# Designing a minibinder against a DUF2442 protein

The target is a DUF2442 domain-containing protein from Spirochaetales, and the sequence used here may be just one domain of it.

Target sequence: MNFSKENAKAKSVWFDDYNMWISLIDGRQLSVPKSYFPSFENASQSDLQNYELSGNGIGIHWDSLDEDLYVPNLLMQDTSVSDEKKRA

The binder has 64 residues and meets the target with two helices.

Starting design: SLMEELEDTLNQLLSETVSLIDKAQKAKAAGDTERYIKTTKRIAKYFLLIKYVTRLMREEAEAQ

The target's site consists mostly of strands between E52 and Y70. It includes a loop at G55 and N56, hydrophobic residues such as I58 and L69, and the acidic E52, D63, D66 and D68. Target E6, N7 and K9 contribute from a loop near the N-terminus.

All structures here are generated by a model, and the effects on binding are predicted from them, not measured. Each step mutates the binder, beginning from the best design so far.

1. What does K41->L + K45->E do, given that K41 forms a salt bridge with target D66 and K45 rests against target D68? The pair is expected to hurt binding. The mutant cannot be placed on the target with confidence, so its contacts are unknown. Removing two positive charges from the second helix and adding a negative one probably suits this acidic surface poorly.

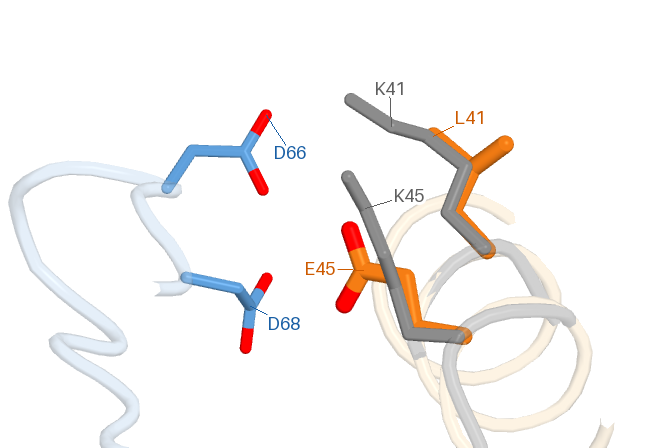
K41->L + K45->E is shown near target D66 and D68, with old side chains in gray, new ones in orange and target residues in blue. Here and below, any dashes link polar atoms that lie close in one sampled model; some don't hold up in repeat predictions, and the text doesn't count them.

2. How does K45->F + Y52->Q fare, when K45 touches target D68 and Y52 lies against target I58 and P72? It is predicted to improve binding greatly, and both mutations are carried forward. F45 packs against target D68, L69 and Y70, while Q52 meets target Y70. Target I58 trades its contact with binder L49 for one with binder T9. A broad ring covering the strand is a plausible source of the gain, though either mutation could be responsible.

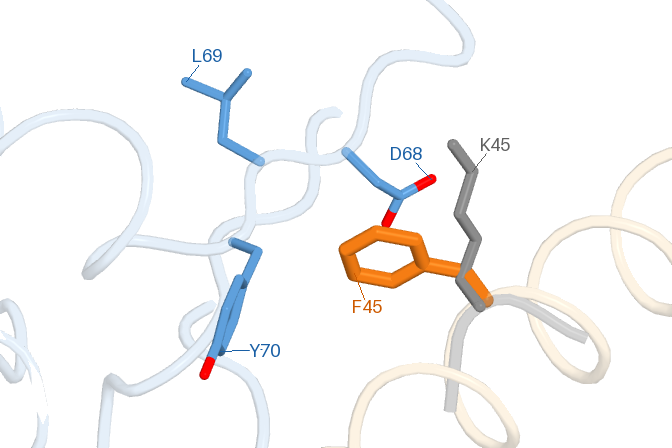
K45->F is shown beside target D68, L69 and Y70.

3. On the first helix, L13 leans on target G55 and E16 hydrogen-bonds to that glycine's backbone, so what follows from L13->T + E16->S? The change is predicted to destabilize the complex severely, and no reliable binding arrangement emerges. Glycine offers only backbone to grip, and the shorter side chains may fail to reach it.

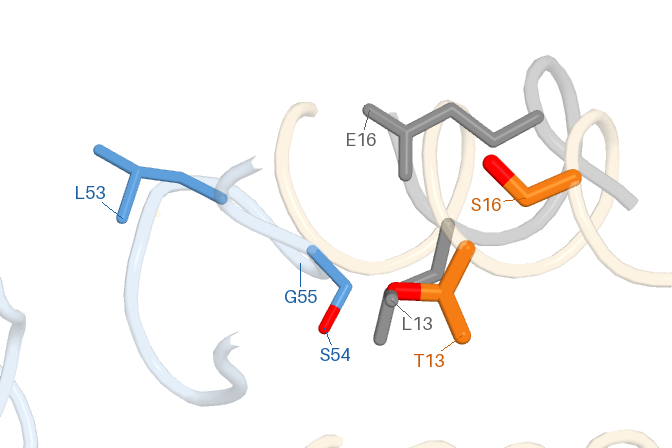
L13->T + E16->S appears with target L53, S54 and G55.

4. What about R42->T + Y46->T, where R42 pairs with target E52 and touches target H61, and Y46 packs against target S54 and hydrogen-bonds to it? Binding is expected to suffer. T42 still touches target H61 and adds a hydrogen bond to it, but the salt bridge is gone, and T46 has no lasting partner. Losing the charge, the ring or both is the likely cost.

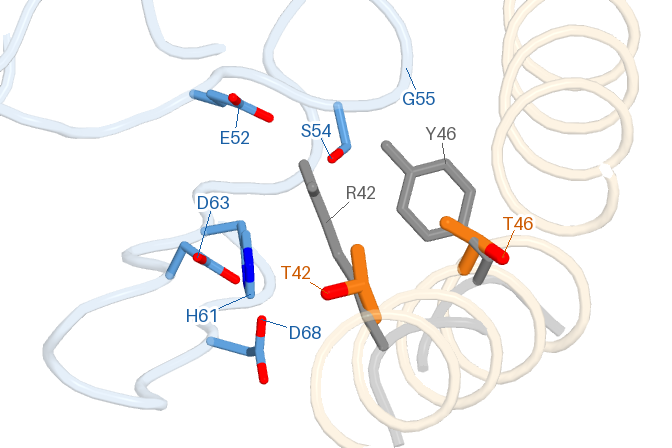
R42->T + Y46->T is drawn with target residues including E52, S54 and H61.

5. With F45 spread over target D68, L69 and Y70, and L56 against target E6, what is the effect of F45->V + L56->K? The mutations are predicted to impair binding. K56 still touches target E6, but V45 reaches only target D68, and binder R35 loses a salt bridge to target D63. Valine probably covers too little of the strand, although K56 may share the blame.

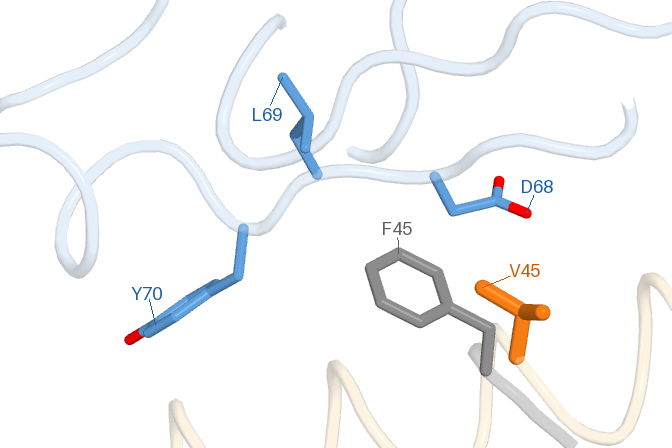
F45->V is shown with target D68, L69 and Y70.

6. Does Y46->K + F47->L help or hurt, given that Y46 sits on target S54 with a hydrogen bond and F47 makes no consistent target contact? It is expected to hurt. K46 keeps the hydrogen bond but loses the packing, and L47 also stays off the target. A few contacts appear elsewhere without making up the difference. The ring at position 46 may matter more than its hydrogen bond, or F47 may support the binder's own fold.

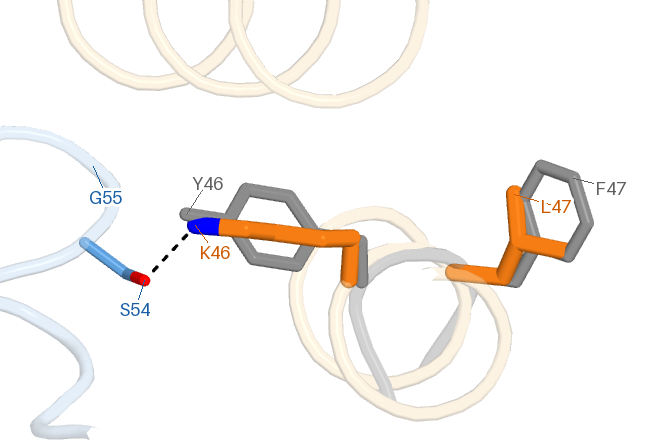
Y46->K + F47->L appears with target S54 and G55.

7. What happens with L13->M + R35->E, which replaces a leucine touching target G55 and an arginine paired with target D63? The complex is predicted to be strongly destabilized, and its geometry is too uncertain to read contacts from. E35 may be repelled by the aspartate, and flexible methionine may fit the loop less well than leucine.

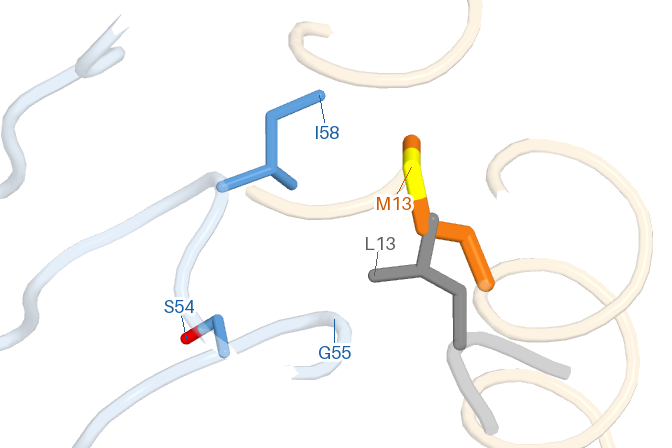
L13->M is drawn near target S54, G55 and I58.

8. R35 forms that salt bridge with target D63 and Q52 rests on target Y70, so how does R35->K + Q52->L turn out? It is predicted to impair binding. L52 keeps the contact with target Y70, while K35 holds on to nothing on the target. Lysine's shorter reach could be the cause, as could a preference for a polar side chain at position 52.

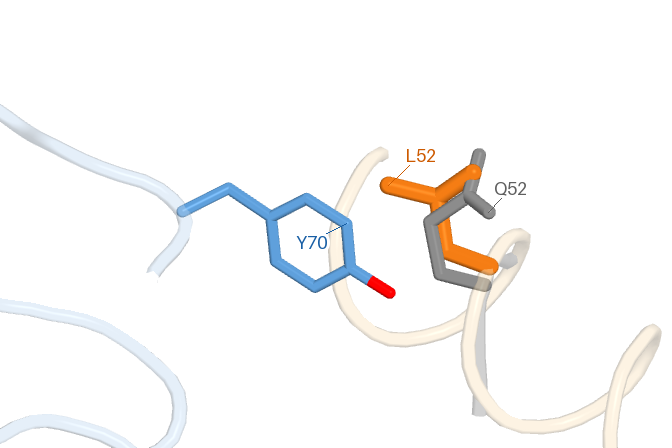
Q52->L is shown beside target Y70.

9. What comes of R42->K + L56->M, where R42 engages target E52 and H61 and L56 touches target E6? This pair is expected to hurt binding. K42 preserves both of the arginine's contacts, whereas M56 leaves target E6 and only grazes target I58 and Y70. Binder F45 loses target Y70 and gains target G59. The looser seating of residue 56 is a possible explanation.

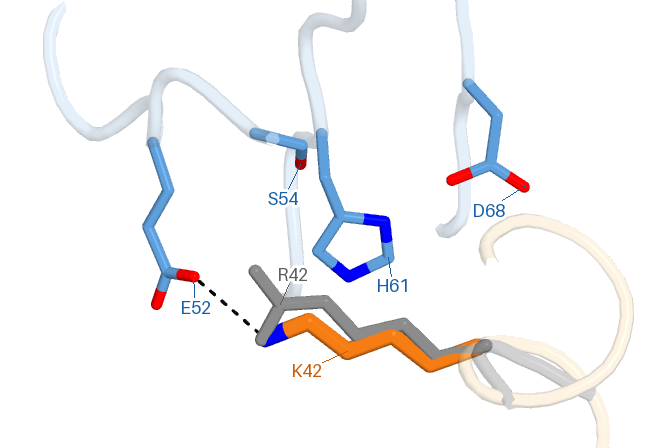
R42->K appears among target E52, S54, H61 and D68.

10. Starting again from R42 on target E52 and H61 and L56 on target E6, what does R42->K + L56->K do? It is predicted to destabilize the complex. Both lysines retain the old contacts, and binder F45 exchanges target Y70 for target G59 and I60. The contacts do not explain the result, though every replacement of L56 up to here has accompanied a setback.

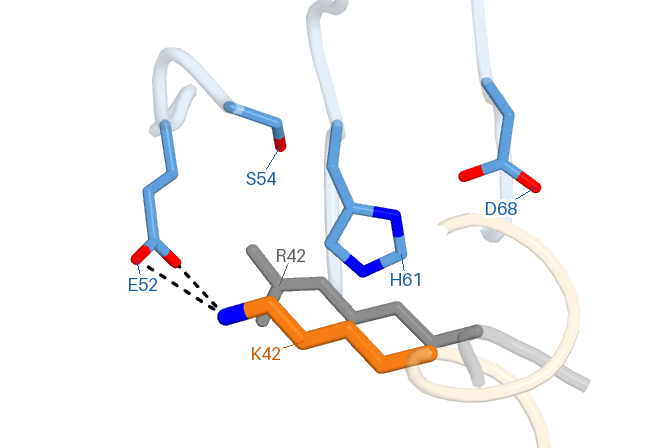
R42->K is drawn with target E52, S54, H61 and D68.

11. How does the design respond to R35->K + Y46->A, given R35's salt bridge to target D63 and Y46's packing and hydrogen bond at target S54? Impaired binding is the prediction. Neither new side chain keeps a steady hold on the target. Binder T9 and E16 pick up contacts with target G55 and S54, respectively, but these apparently do not replace what is lost.

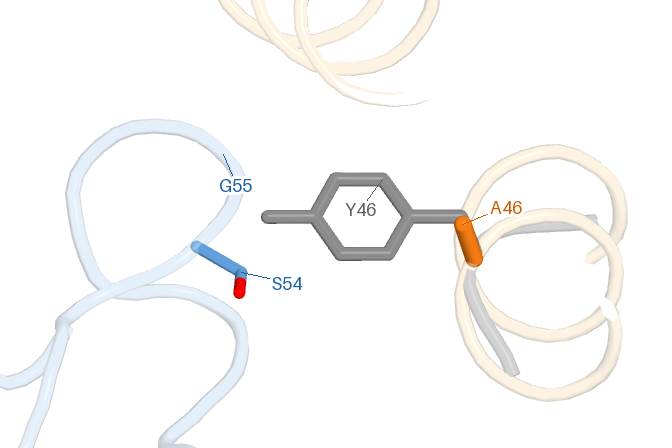
Y46->A is shown near target S54 and G55.

12. And what of R42->K + Y46->H, with R42 contacting target E52 and H61 and Y46 contacting target S54? This combination is predicted to stabilize the complex, and it becomes the best design so far. K42 keeps the salt bridge and the packing, and H46 lies against target S54 without a hydrogen bond. Binder E16 gains target S54, R35 loses its salt bridge, and F45 leaves target Y70 for target G59 and I60. A smaller polar ring may let the helices settle better. R42->K brings no gain in steps 9 and 10, which points toward H46, but those steps also change L56, so the credit remains uncertain.

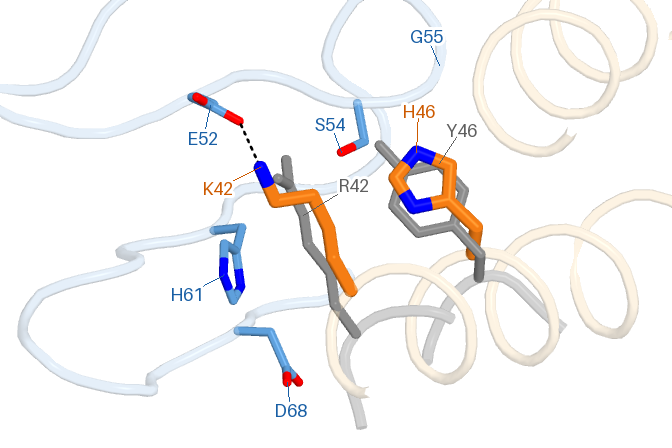
R42->K + Y46->H appears with target residues including E52, S54 and H61.

13. Now that F45 covers target G59, I60, H61, D68 and L69, and L56 still touches target E6, what does F45->R + L56->M bring? It is expected to hurt badly. R45 forms salt bridges with target D63 and D68 but packs only against target H61 and D68. M56 moves to target K5, Y70 and P72, and binder H46 loses target S54. New charge pairs seem a poor substitute for the ring's broad packing, though M56 may contribute to the loss.

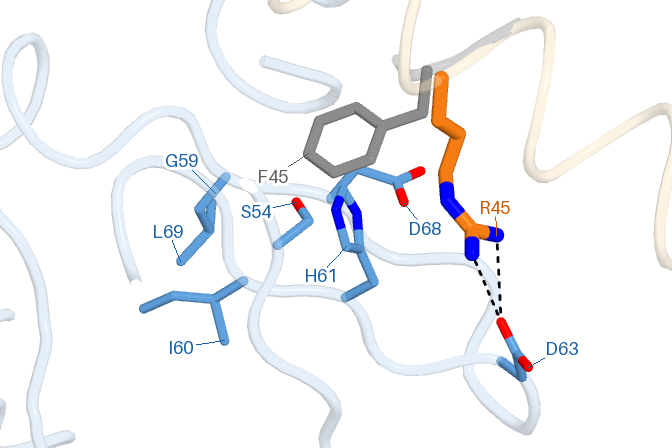
F45->R is drawn with target residues including G59, I60, H61, D63, D68 and L69.

14. Q12 lies against target G55 and N56, and K41 packs and pairs with target D66, so what results from Q12->S + K41->R? Predicted binding is essentially unchanged, and neither mutation is kept. S12 trades the packing for a hydrogen bond to target N56, R41 reproduces the lysine's contacts, and binder K38 gains a hydrogen bond to the backbone of target D63. These look like roughly even exchanges.

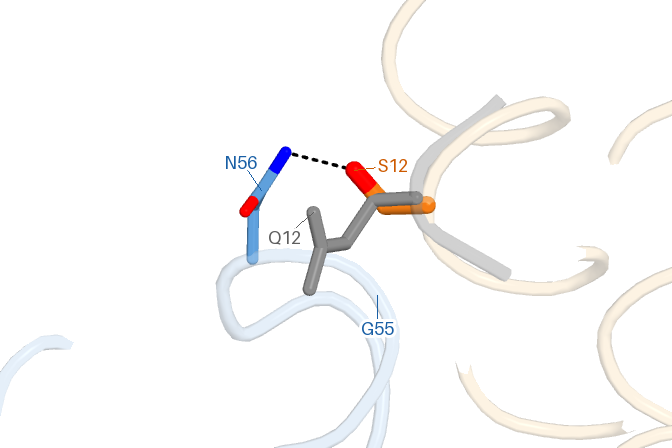
Q12->S is shown beside target G55 and N56.

15. What is the outcome of Q12->T + Q52->F, when Q12 touches target G55 and N56 and Q52 touches target Y70? It is predicted to impair binding sharply. T12 stays on target G55 and hydrogen-bonds to target N56, but F52 finds no stable contact. Since the similar serine appears tolerated at position 12, suspicion falls on F52, although threonine's branched shape could also matter.

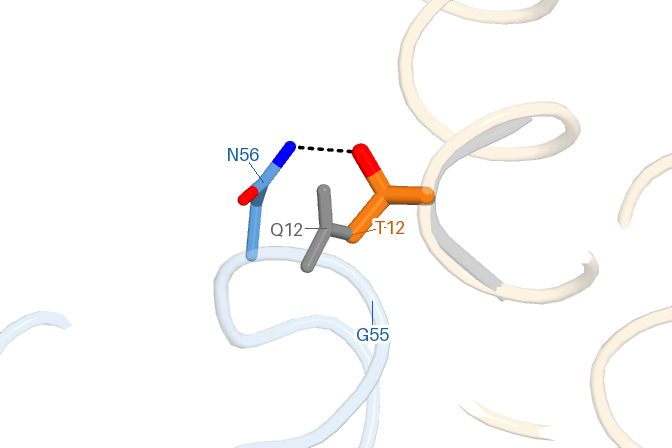
Q12->T appears beside target G55 and N56.

16. Near the binder's N-terminus, L2 touches target N7 and D8 has no regular target partner, so how does L2->A + D8->K fare? It is expected neither to help nor to hurt appreciably, and the best design so far stands. A2 meets target E6, as do binder E5 and L6, while K8 just brushes target N56. This end of the helix seems able to rearrange at little cost.

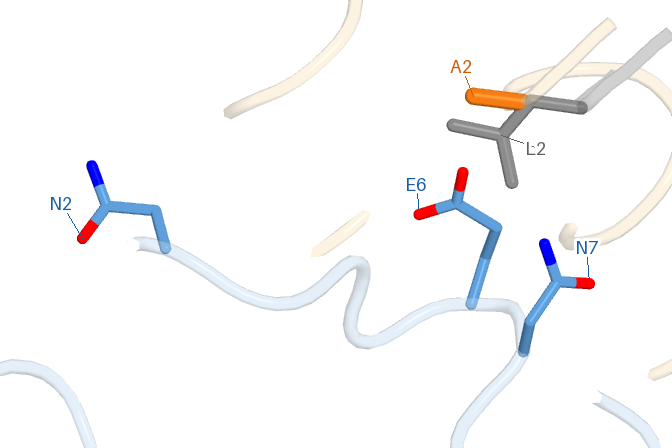
L2->A is drawn near target N2, E6 and N7.

17. With F45 lying across target G59, I60, H61, D68 and L69, and H46 on target S54, what does F45->M + H46->F do? It is predicted to destabilize the complex greatly, leaving no trustworthy placement of the binder. Methionine lacks the flat face of the phenyl ring, and F46 offers no polar atom to the target serine, so either change could be at fault.

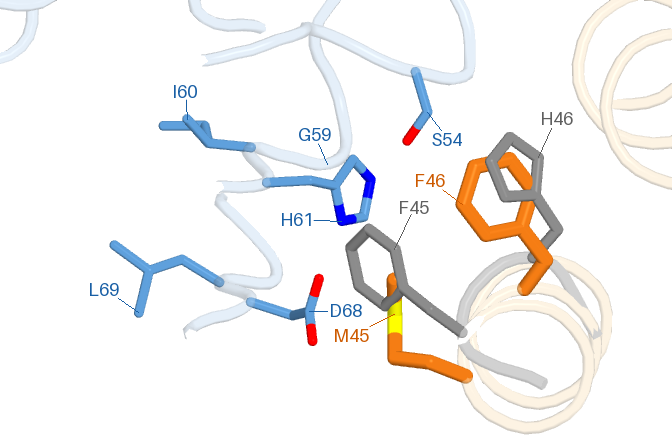
F45->M + H46->F is shown with target S54, G59, I60, H61, D68 and L69.

The best design overall comes from step 12. It carries R42->K + K45->F + Y46->H + Y52->Q and is predicted to bind far better than the starting design.

Final design: SLMEELEDTLNQLLSETVSLIDKAQKAKAAGDTERYIKTTKKIAFHFLLIKQVTRLMREEAEAQ

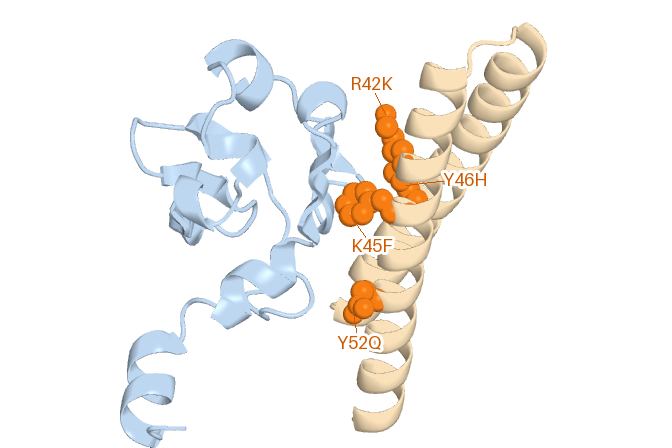
The final complex is shown with the target in pale blue, the binder in pale orange and the side chains that differ from the start as orange spheres.

Against this target, the predictions favor an aromatic anchor with positive charges nearby, though paired mutations make each single-position preference an inference. On the binder's second helix, F45 covers the target's strands, supported by L49. Position 46 does best with a polar ring against target S54, histidine or tyrosine. Lysine or arginine at positions 41 and 42 pairs with target D66 and E52, respectively. Glutamine is favored at position 52, beside target Y70, and leucine at position 56. On the first helix, L13 and E16 hold the target around S54 and G55, while positions 2 and 8 appear more forgiving and position 12 appears to accept serine.

The predictions disfavor acidic side chains facing the target's aspartates, shortening L13 and E16 together, and small or non-aromatic residues at position 46. They also disfavor every tested design that gives up F45, even one that gains salt bridges in its place.